Side-chain changes in an antibody Fv against a Nitrospinota SH3b domain-containing protein

The site on this SH3b domain-containing protein from Nitrospinota poses a mixed chemical problem: leucines lie along a short strand flanked by acidic residues, with an arginine nearby. A binder has to cover a greasy patch while accommodating charges of both signs.

The target sequence was: MEELLLDKSHTVHLKPEGEICNRLKQGTRVKIMNKKGNWLHITWRSGKKKGWINCYPQVDQSQSN

The starting heavy and light variable domains were: VH: QVQLVQSGAEVKKPGSSVKVSCKASGGDFSSLYISWVRQAPGQGLEWMGWIYVFDGTTNYAQKFQGRVIITADESSNTAYMELNSLKSEDTAVYYCAKRMLILSSGPPGFLSFFLDIWGQGTMVTVSS VL: DIVLTQTPLSLPVSLGDQASISCRSSQSLVDSDGSNYLHWYLQKPGQSPKLLIYKVSNRESGVPDRFSGSGSGTDFTLKISRVEAEDLGVYFCSQVNKNGQVTFGAGTKLELK

Predicted starting complex, target first:
Amino acid sequence: MEELLLDKSHTVHLKPEGEICNRLKQGTRVKIMNKKGNWLHITWRSGKKKGWINCYPQVDQSQSN
Amino acid sequence: QVQLVQSGAEVKKPGSSVKVSCKASGGDFSSLYISWVRQAPGQGLEWMGWIYVFDGTTNYAQKFQGRVIITADESSNTAYMELNSLKSEDTAVYYCAKRMLILSSGPPGFLSFFLDIWGQGTMVTVSS
Amino acid sequence: DIVLTQTPLSLPVSLGDQASISCRSSQSLVDSDGSNYLHWYLQKPGQSPKLLIYKVSNRESGVPDRFSGSGSGTDFTLKISRVEAEDLGVYFCSQVNKNGQVTFGAGTKLELK
Repeated sequence: MEELLLDKSHTVHLKPEGEICNRLKQGTRVKIMNKKGNWLHITWRSGKKKGWINCYPQVDQSQSN
Repeated sequence: QVQLVQSGAEVKKPGSSVKVSCKASGGDFSSLYISWVRQAPGQGLEWMGWIYVFDGTTNYAQKFQGRVIITADESSNTAYMELNSLKSEDTAVYYCAKRMLILSSGPPGFLSFFLDIWGQGTMVTVSS
Repeated sequence: DIVLTQTPLSLPVSLGDQASISCRSSQSLVDSDGSNYLHWYLQKPGQSPKLLIYKVSNRESGVPDRFSGSGSGTDFTLKISRVEAEDLGVYFCSQVNKNGQVTFGAGTKLELK
């Protein structure tokens, strides 16, 4: 699992587009488990914590014309 | 925490080759990108290339294309840099270093990196 | 190819001085998201380089707040508000392009007068 440095604060979600369960501050090091679309499944604290972060802003599909 | 330990100093003649090793410990070797960077005495840092250990994919600086071969051996957790057709200008300390990804917030989600863990360096002297 | 030009190449200081190191890029480093992917490393005497600042202004863990980075586009600056003995060494700016190619500036040696 490759390491990733968070350059800003990120909300952590239970699943892609799901409920927020945590927040990670800028400078946190995490490991990438896998990816689903724009979401990264990450682990931190030596695998004791897991969750999903959005890797970049998504275009809101409900507002597309 | 990943640690990188390199092979010992070498003295080489012009026209020969050198192969420097970089042994990784304390992490998942197959997930690493390992760069090689050299520094001639009293000079700056010069990036030579990297390897993604998992699949052996390499990326070389144009200056070294055709002379450098970067490889990895998962069974020994060791990356290698081989430099061929040595000249006196190749006298330098050679470093291995692993990348740290930085998450970009821009479309299309570009990922950049810096080199966060460095080996101790290997002096290669090329003289007749 | 992107060329990073550092000035000065040698910066003699007294302890407690403010120091300022410039890095100039031959091409804009602004990415599509408005970010600049310029990093600073410090190589202390006899040691391997270590990351100091990433993405222009973000201090790596353990780096004192007397270090600050600024700039955008082509012109970047590293400042040390009060130089300490542990800050002596060679400072390198660095960038990574979209193809994963790495370049370094030539370095600025911070040394005692």

Nothing was measured: all structures were modelled, and every effect on binding was judged from a computed score for the interface. Numbering runs sequentially along each chain, not by an antibody scheme. The starting design served as the current lead until a variant surpassed it.

Round 1 changed heavy serine 31 to glycine and heavy leucine 101 to tyrosine. Ser31, in CDR-H1, had touched target Met1 and Glu2; Leu101, in CDR-H3, had lain against target Glu2 and Leu4, with a backbone hydrogen bond to Leu5. The pair was predicted to diminish binding. No reliable pose emerged, though a bulky ring might crowd the paired backbones.

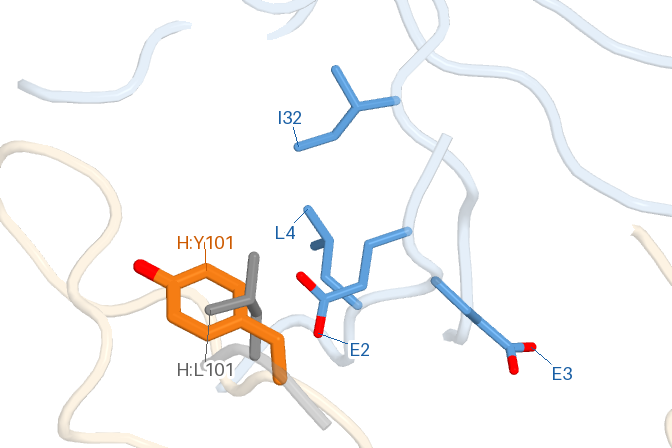
Heavy leucine 101 to tyrosine near target Glu2, Glu3, Leu4 and Ile32, with the old side chain gray, the new one orange and the target's residues blue. Dashes in these pictures mark polar contacts in a single prediction; the description keeps to bonds found in a majority of the models.

Round 2 took heavy serine 31 to leucine and heavy leucine 103 to alanine. Leu103 had contacted target Leu4, His10 and Cys55, and its backbone had bonded to Leu5. The predicted effect was strongly negative. The variant could not be placed with confidence; alanine may have left hydrophobic surface uncovered.

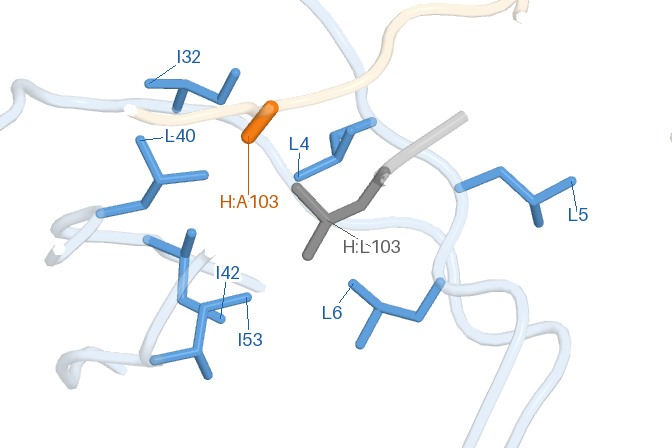
Heavy leucine 103 to alanine, overlaid on the earlier pose, near target Leu4, Leu5, Leu6 and Leu40.

In round 3, heavy leucine 101 to tyrosine was combined with light tyrosine 54 to phenylalanine, at a framework position resting on target Leu5. This was expected to reduce affinity sharply. Without a dependable pose, the added ring and the missing hydroxyl could not be assessed separately.

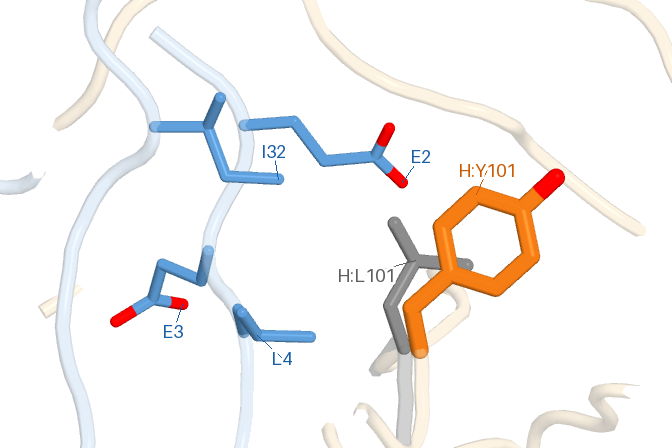
Heavy leucine 101 to tyrosine, overlaid on the earlier pose, near target Glu2, Glu3, Leu4 and Ile32.

Round 4 paired heavy leucine 101 to histidine with heavy serine 105 to phenylalanine. Ser105 had touched target Lys8. The variant was inferior by the score, and its placement was uncertain. Polar histidine may be a poorer neighbour for target Leu4.

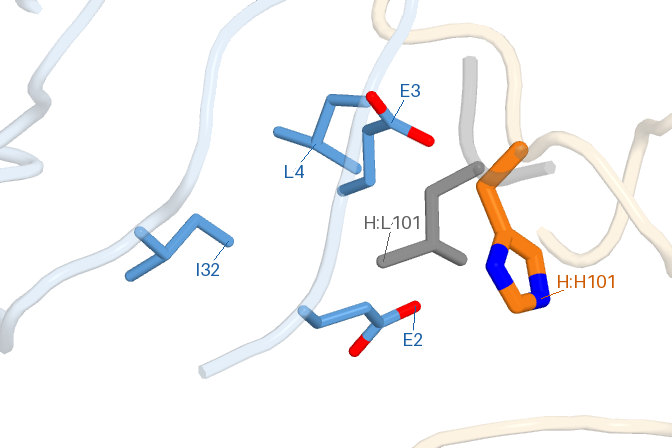
Heavy leucine 101 to histidine near target Glu2, Glu3, Leu4 and Ile32.

Round 5 introduced heavy methionine 100 to lysine alongside heavy leucine 101 to histidine. Met100 had spanned target Glu3, Leu4, Leu5 and Arg29. Binding was predicted to diminish greatly. No pose was trustworthy, but a positive charge would plausibly sit badly between leucines and an arginine.

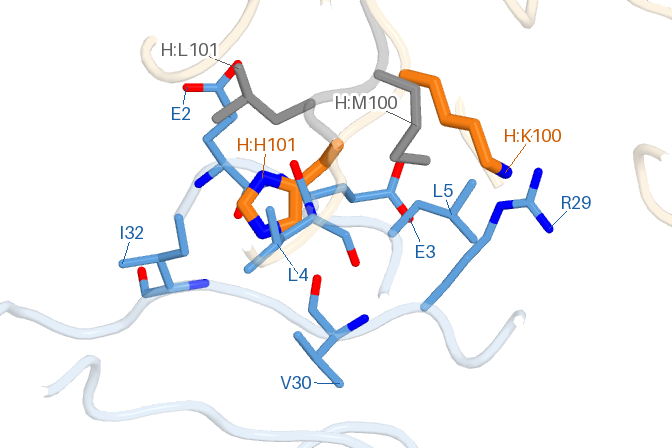
Heavy methionine 100 to lysine and leucine 101 to histidine, overlaid on the earlier pose, near target Glu3, Leu4, Leu5 and Arg29.

Round 6 made heavy leucine 101 to aspartate and heavy isoleucine 102 to methionine, the latter at a contact with target Asp7. A large reduction in affinity was expected. The binding mode was unresolved; aspartate may have been repelled by the target's glutamates.

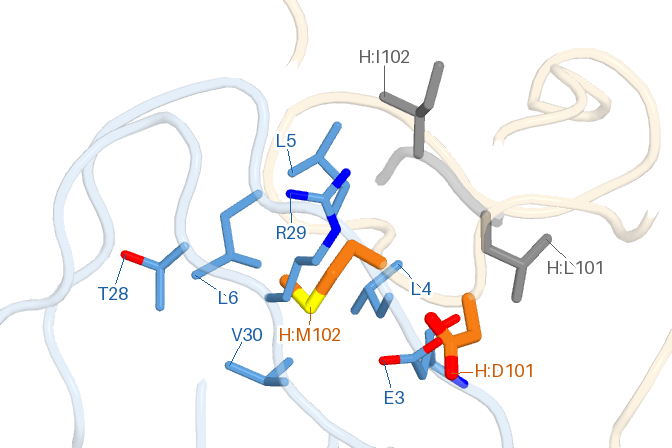
Heavy leucine 101 to aspartate and isoleucine 102 to methionine, overlaid on the earlier pose, near target Glu3, Leu4, Leu5 and Arg29.

Round 7 altered both heavy-chain leucines that met target Leu4, with leucine 101 to histidine and leucine 103 to threonine. By the score, the result was far inferior. It lacked a credible pose, perhaps because two polar side chains could not replace the hydrophobic cover.

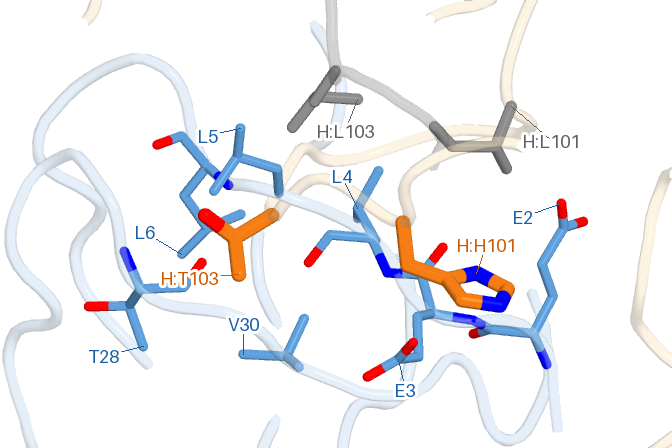
Heavy leucine 101 to histidine and leucine 103 to threonine, overlaid on the earlier pose, near target Glu3, Leu4, Leu5 and Leu6.

Round 8 tested heavy leucine 101 to glutamine with heavy serine 104 to valine. Ser104 had only grazed target Cys55. The predicted effect was negative and large. The geometry remained uncertain, although glutamine's amide might again have been too polar beside target Leu4.

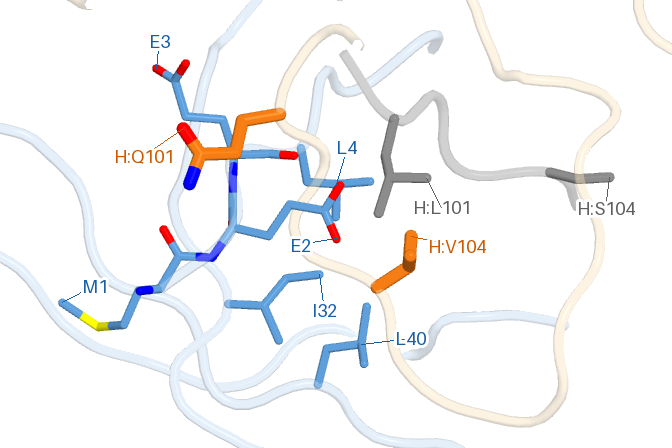
Heavy leucine 101 to glutamine and serine 104 to valine, overlaid on the earlier pose, near target Glu2, Glu3, Leu4 and Leu40.

Round 9 revisited the contacts with target Glu2 through heavy serine 31 to methionine and heavy leucine 101 to methionine. These were expected to reduce affinity markedly, and yielded no firm pose. Since methionine is also hydrophobic, leucine's branched shape may have mattered, but position 101 had never been mutated alone.

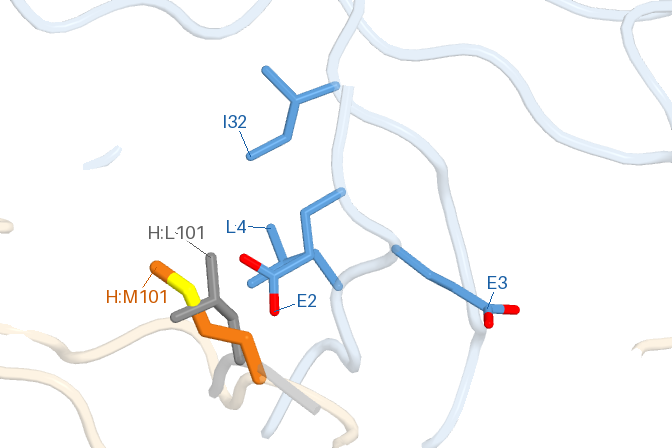
Heavy leucine 101 to methionine near target Glu2, Glu3, Leu4 and Ile32.

Round 10 changed heavy methionine 100 to leucine and heavy glycine 109 to proline. Met100 had reached from the target's strand to Arg29, while Gly109 had brushed target Tyr56. The pair was predicted to boost binding and became the current lead. Leu100 kept target Glu3, Leu4 and Leu5 but no longer touched Arg29. Pro109 settled against target Tyr56, and heavy Ser105 gained a hydrogen bond to target Lys8. Proline stacks well on aromatic rings and may have stiffened the loop, though neither mutation was isolated.

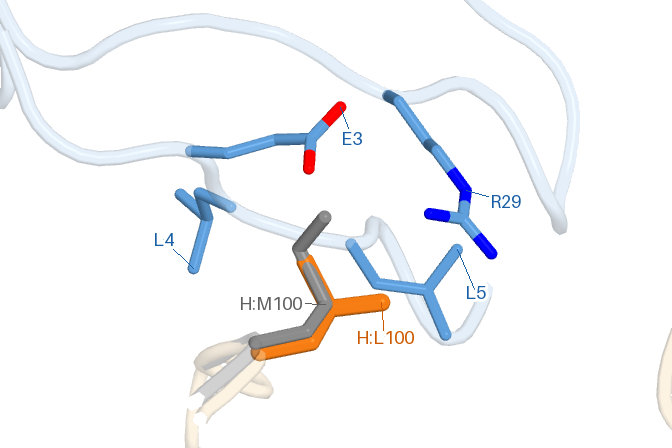
Heavy methionine 100 to leucine near target Glu3, Leu4, Leu5 and Arg29.

Round 11 combined heavy aspartate 116 to glutamate with light glutamate 60 to phenylalanine. Both old residues had formed salt bridges with target Arg29, and Asp116 had also lain near the like-charged target Glu3. Affinity was expected to be enhanced, and both mutations were carried forward. Glu116 retained both interactions, whereas Phe60 scarcely reached Arg29. On the heavy chain, Asp28 lost its hydrogen bond to the target Met1 backbone, Lys98 its salt bridge to target Glu3, and Leu100 its contact with target Leu4. These contacts did not explain the gain.

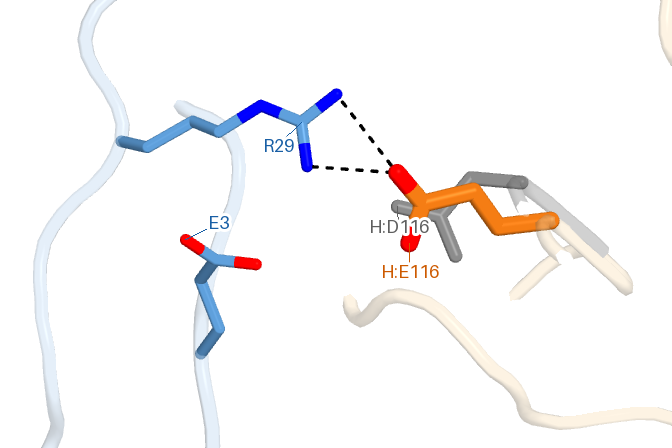
Heavy aspartate 116 to glutamate near target Glu3 and Arg29.

Round 12 made heavy leucine 103 to phenylalanine and heavy serine 104 to threonine. In the current lead, Leu103 touched target Leu4, and Ser104 skimmed target Cys55. The predicted effect was negative, so the lead stood. Phe103 reached target Leu4, His10, Leu40, Ile53 and Cys55 and made a backbone bond to Leu5, while Thr104 hydrogen-bonded to target Asp7. Heavy Ile102 and Gly106 also gained contacts, but heavy Leu101 lost a backbone bond to target Glu3. The larger ring may have pulled the loop from a preferable arrangement.

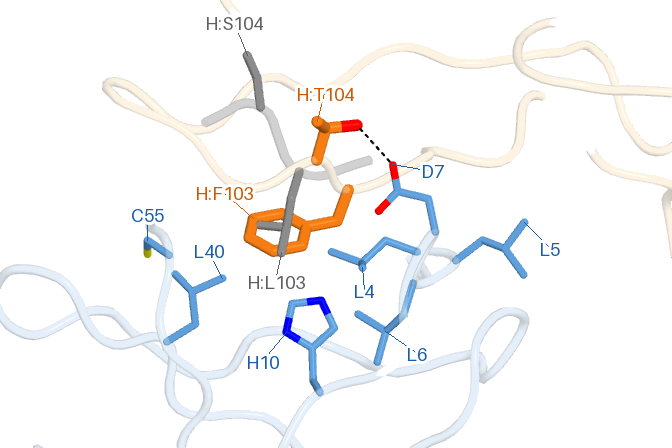
Heavy leucine 103 to phenylalanine and serine 104 to threonine near target Leu4, Asp7, His10, Leu40 and Cys55.

Round 13 introduced heavy tyrosine 52 to lysine in CDR-H2 and light serine 35 to asparagine in CDR-L1. Neither old residue had touched the target consistently. The variant was superior by the score and became the current lead. The new residues made no stable contact either, leaving the improvement unexplained.

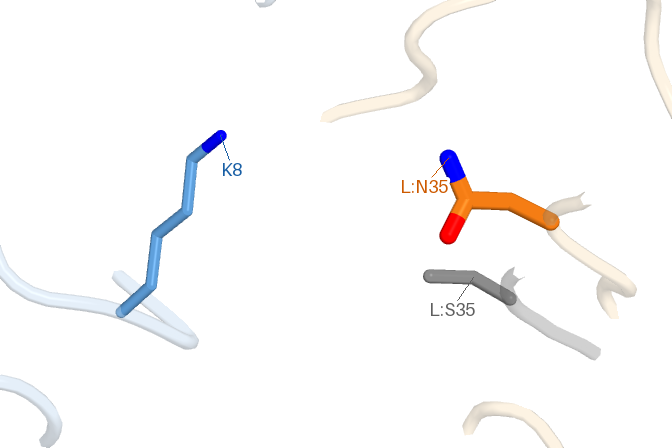
Light serine 35 to asparagine, shown with target Lys8.

Round 14 changed heavy phenylalanine 114 to aspartate and light tyrosine 54 to arginine. Both rings had rested on target Leu5. The mutations were predicted to diminish binding severely and were discarded. The pose shifted, Asp114 made no lasting contact, and Arg54 formed a salt bridge to target Asp7 while light Lys55 lost its own. Heavy Ile102 moved against target Leu5 and Asp7, but this probably could not replace the aromatic cover.

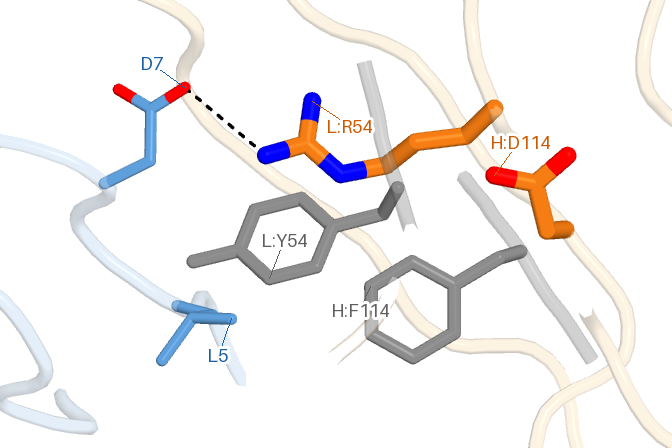
Heavy phenylalanine 114 to aspartate and light tyrosine 54 to arginine near target Leu5 and Asp7.

Round 15 paired heavy leucine 103 to phenylalanine with heavy proline 108 to glutamate. Leu103 had contacted target Leu4 and Cys55, and Pro108 had lightly touched target Tyr56. Reduced affinity was expected, and the lead was retained. Phe103 additionally reached target Leu6, His10, Leu40 and Ile53, with backbone bonds to Leu5 and Asp7. Heavy Ser104, Gly106 and Phe110 gained contacts, while Glu108 made none that persisted. The richer contacts did not account for the decline; strain from the ring or a looser loop without proline may have contributed.

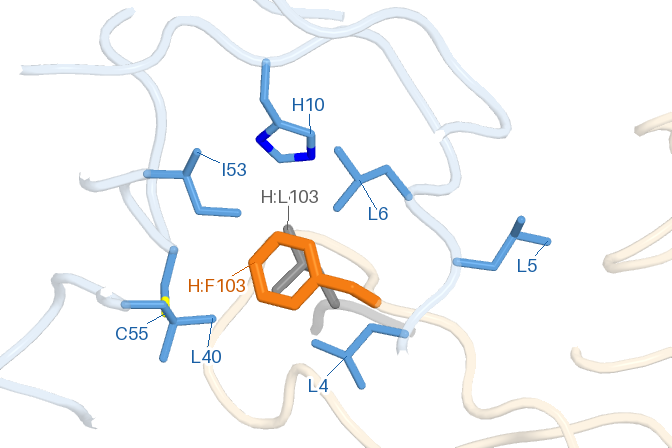
Heavy leucine 103 to phenylalanine near target Leu4, Leu6, His10, Leu40, Ile53 and Cys55.

The best design was that of round 13, with a confidently modelled interface and a score far superior to the start. It carried heavy Lys52, Leu100, Pro109 and Glu116, and light Asn35 and Phe60.

Its sequence was: VH: QVQLVQSGAEVKKPGSSVKVSCKASGGDFSSLYISWVRQAPGQGLEWMGWIKVFDGTTNYAQKFQGRVIITADESSNTAYMELNSLKSEDTAVYYCAKRLLILSSGPPPFLSFFLEIWGQGTMVTVSS VL: DIVLTQTPLSLPVSLGDQASISCRSSQSLVDSDGNNYLHWYLQKPGQSPKLLIYKVSNRFSGVPDRFSGSGSGTDFTLKISRVEAEDLGVYFCSQVNKNGQVTFGAGTKLELK

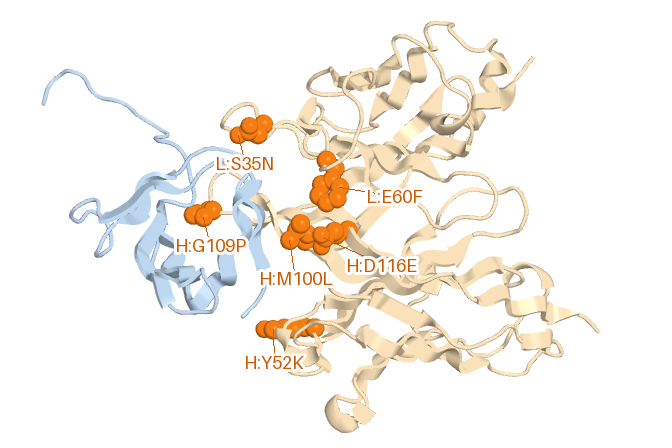
The whole final complex, with the target pale blue, the binder pale orange and side chains differing from the start as orange spheres.

The predictions favored a binder that ran CDR-H3 along the target's strand, with leucines at heavy 100, 101 and 103 covering target Leu4 and Leu5, and a backbone bond from Leu101 to Leu5. They also favored aromatic rings at heavy 114 and light 54 against target Leu5, and proline at heavy 109 against target Cys55 and Tyr56. Around this core, heavy Ser31 and Tyr33 met target Met1 and Glu2. Positive heavy Lys98, heavy Arg99 and light Lys55 paired with target Glu3, Glu2 and Asp7, respectively, and negative heavy Glu116 with target Arg29. Because mutations came in pairs, these preferences remained inferences. The predictions argued against replacing heavy Leu101, shrinking or enlarging heavy Leu103, placing charges against the target's leucines, and assuming that more contacts meant a better design.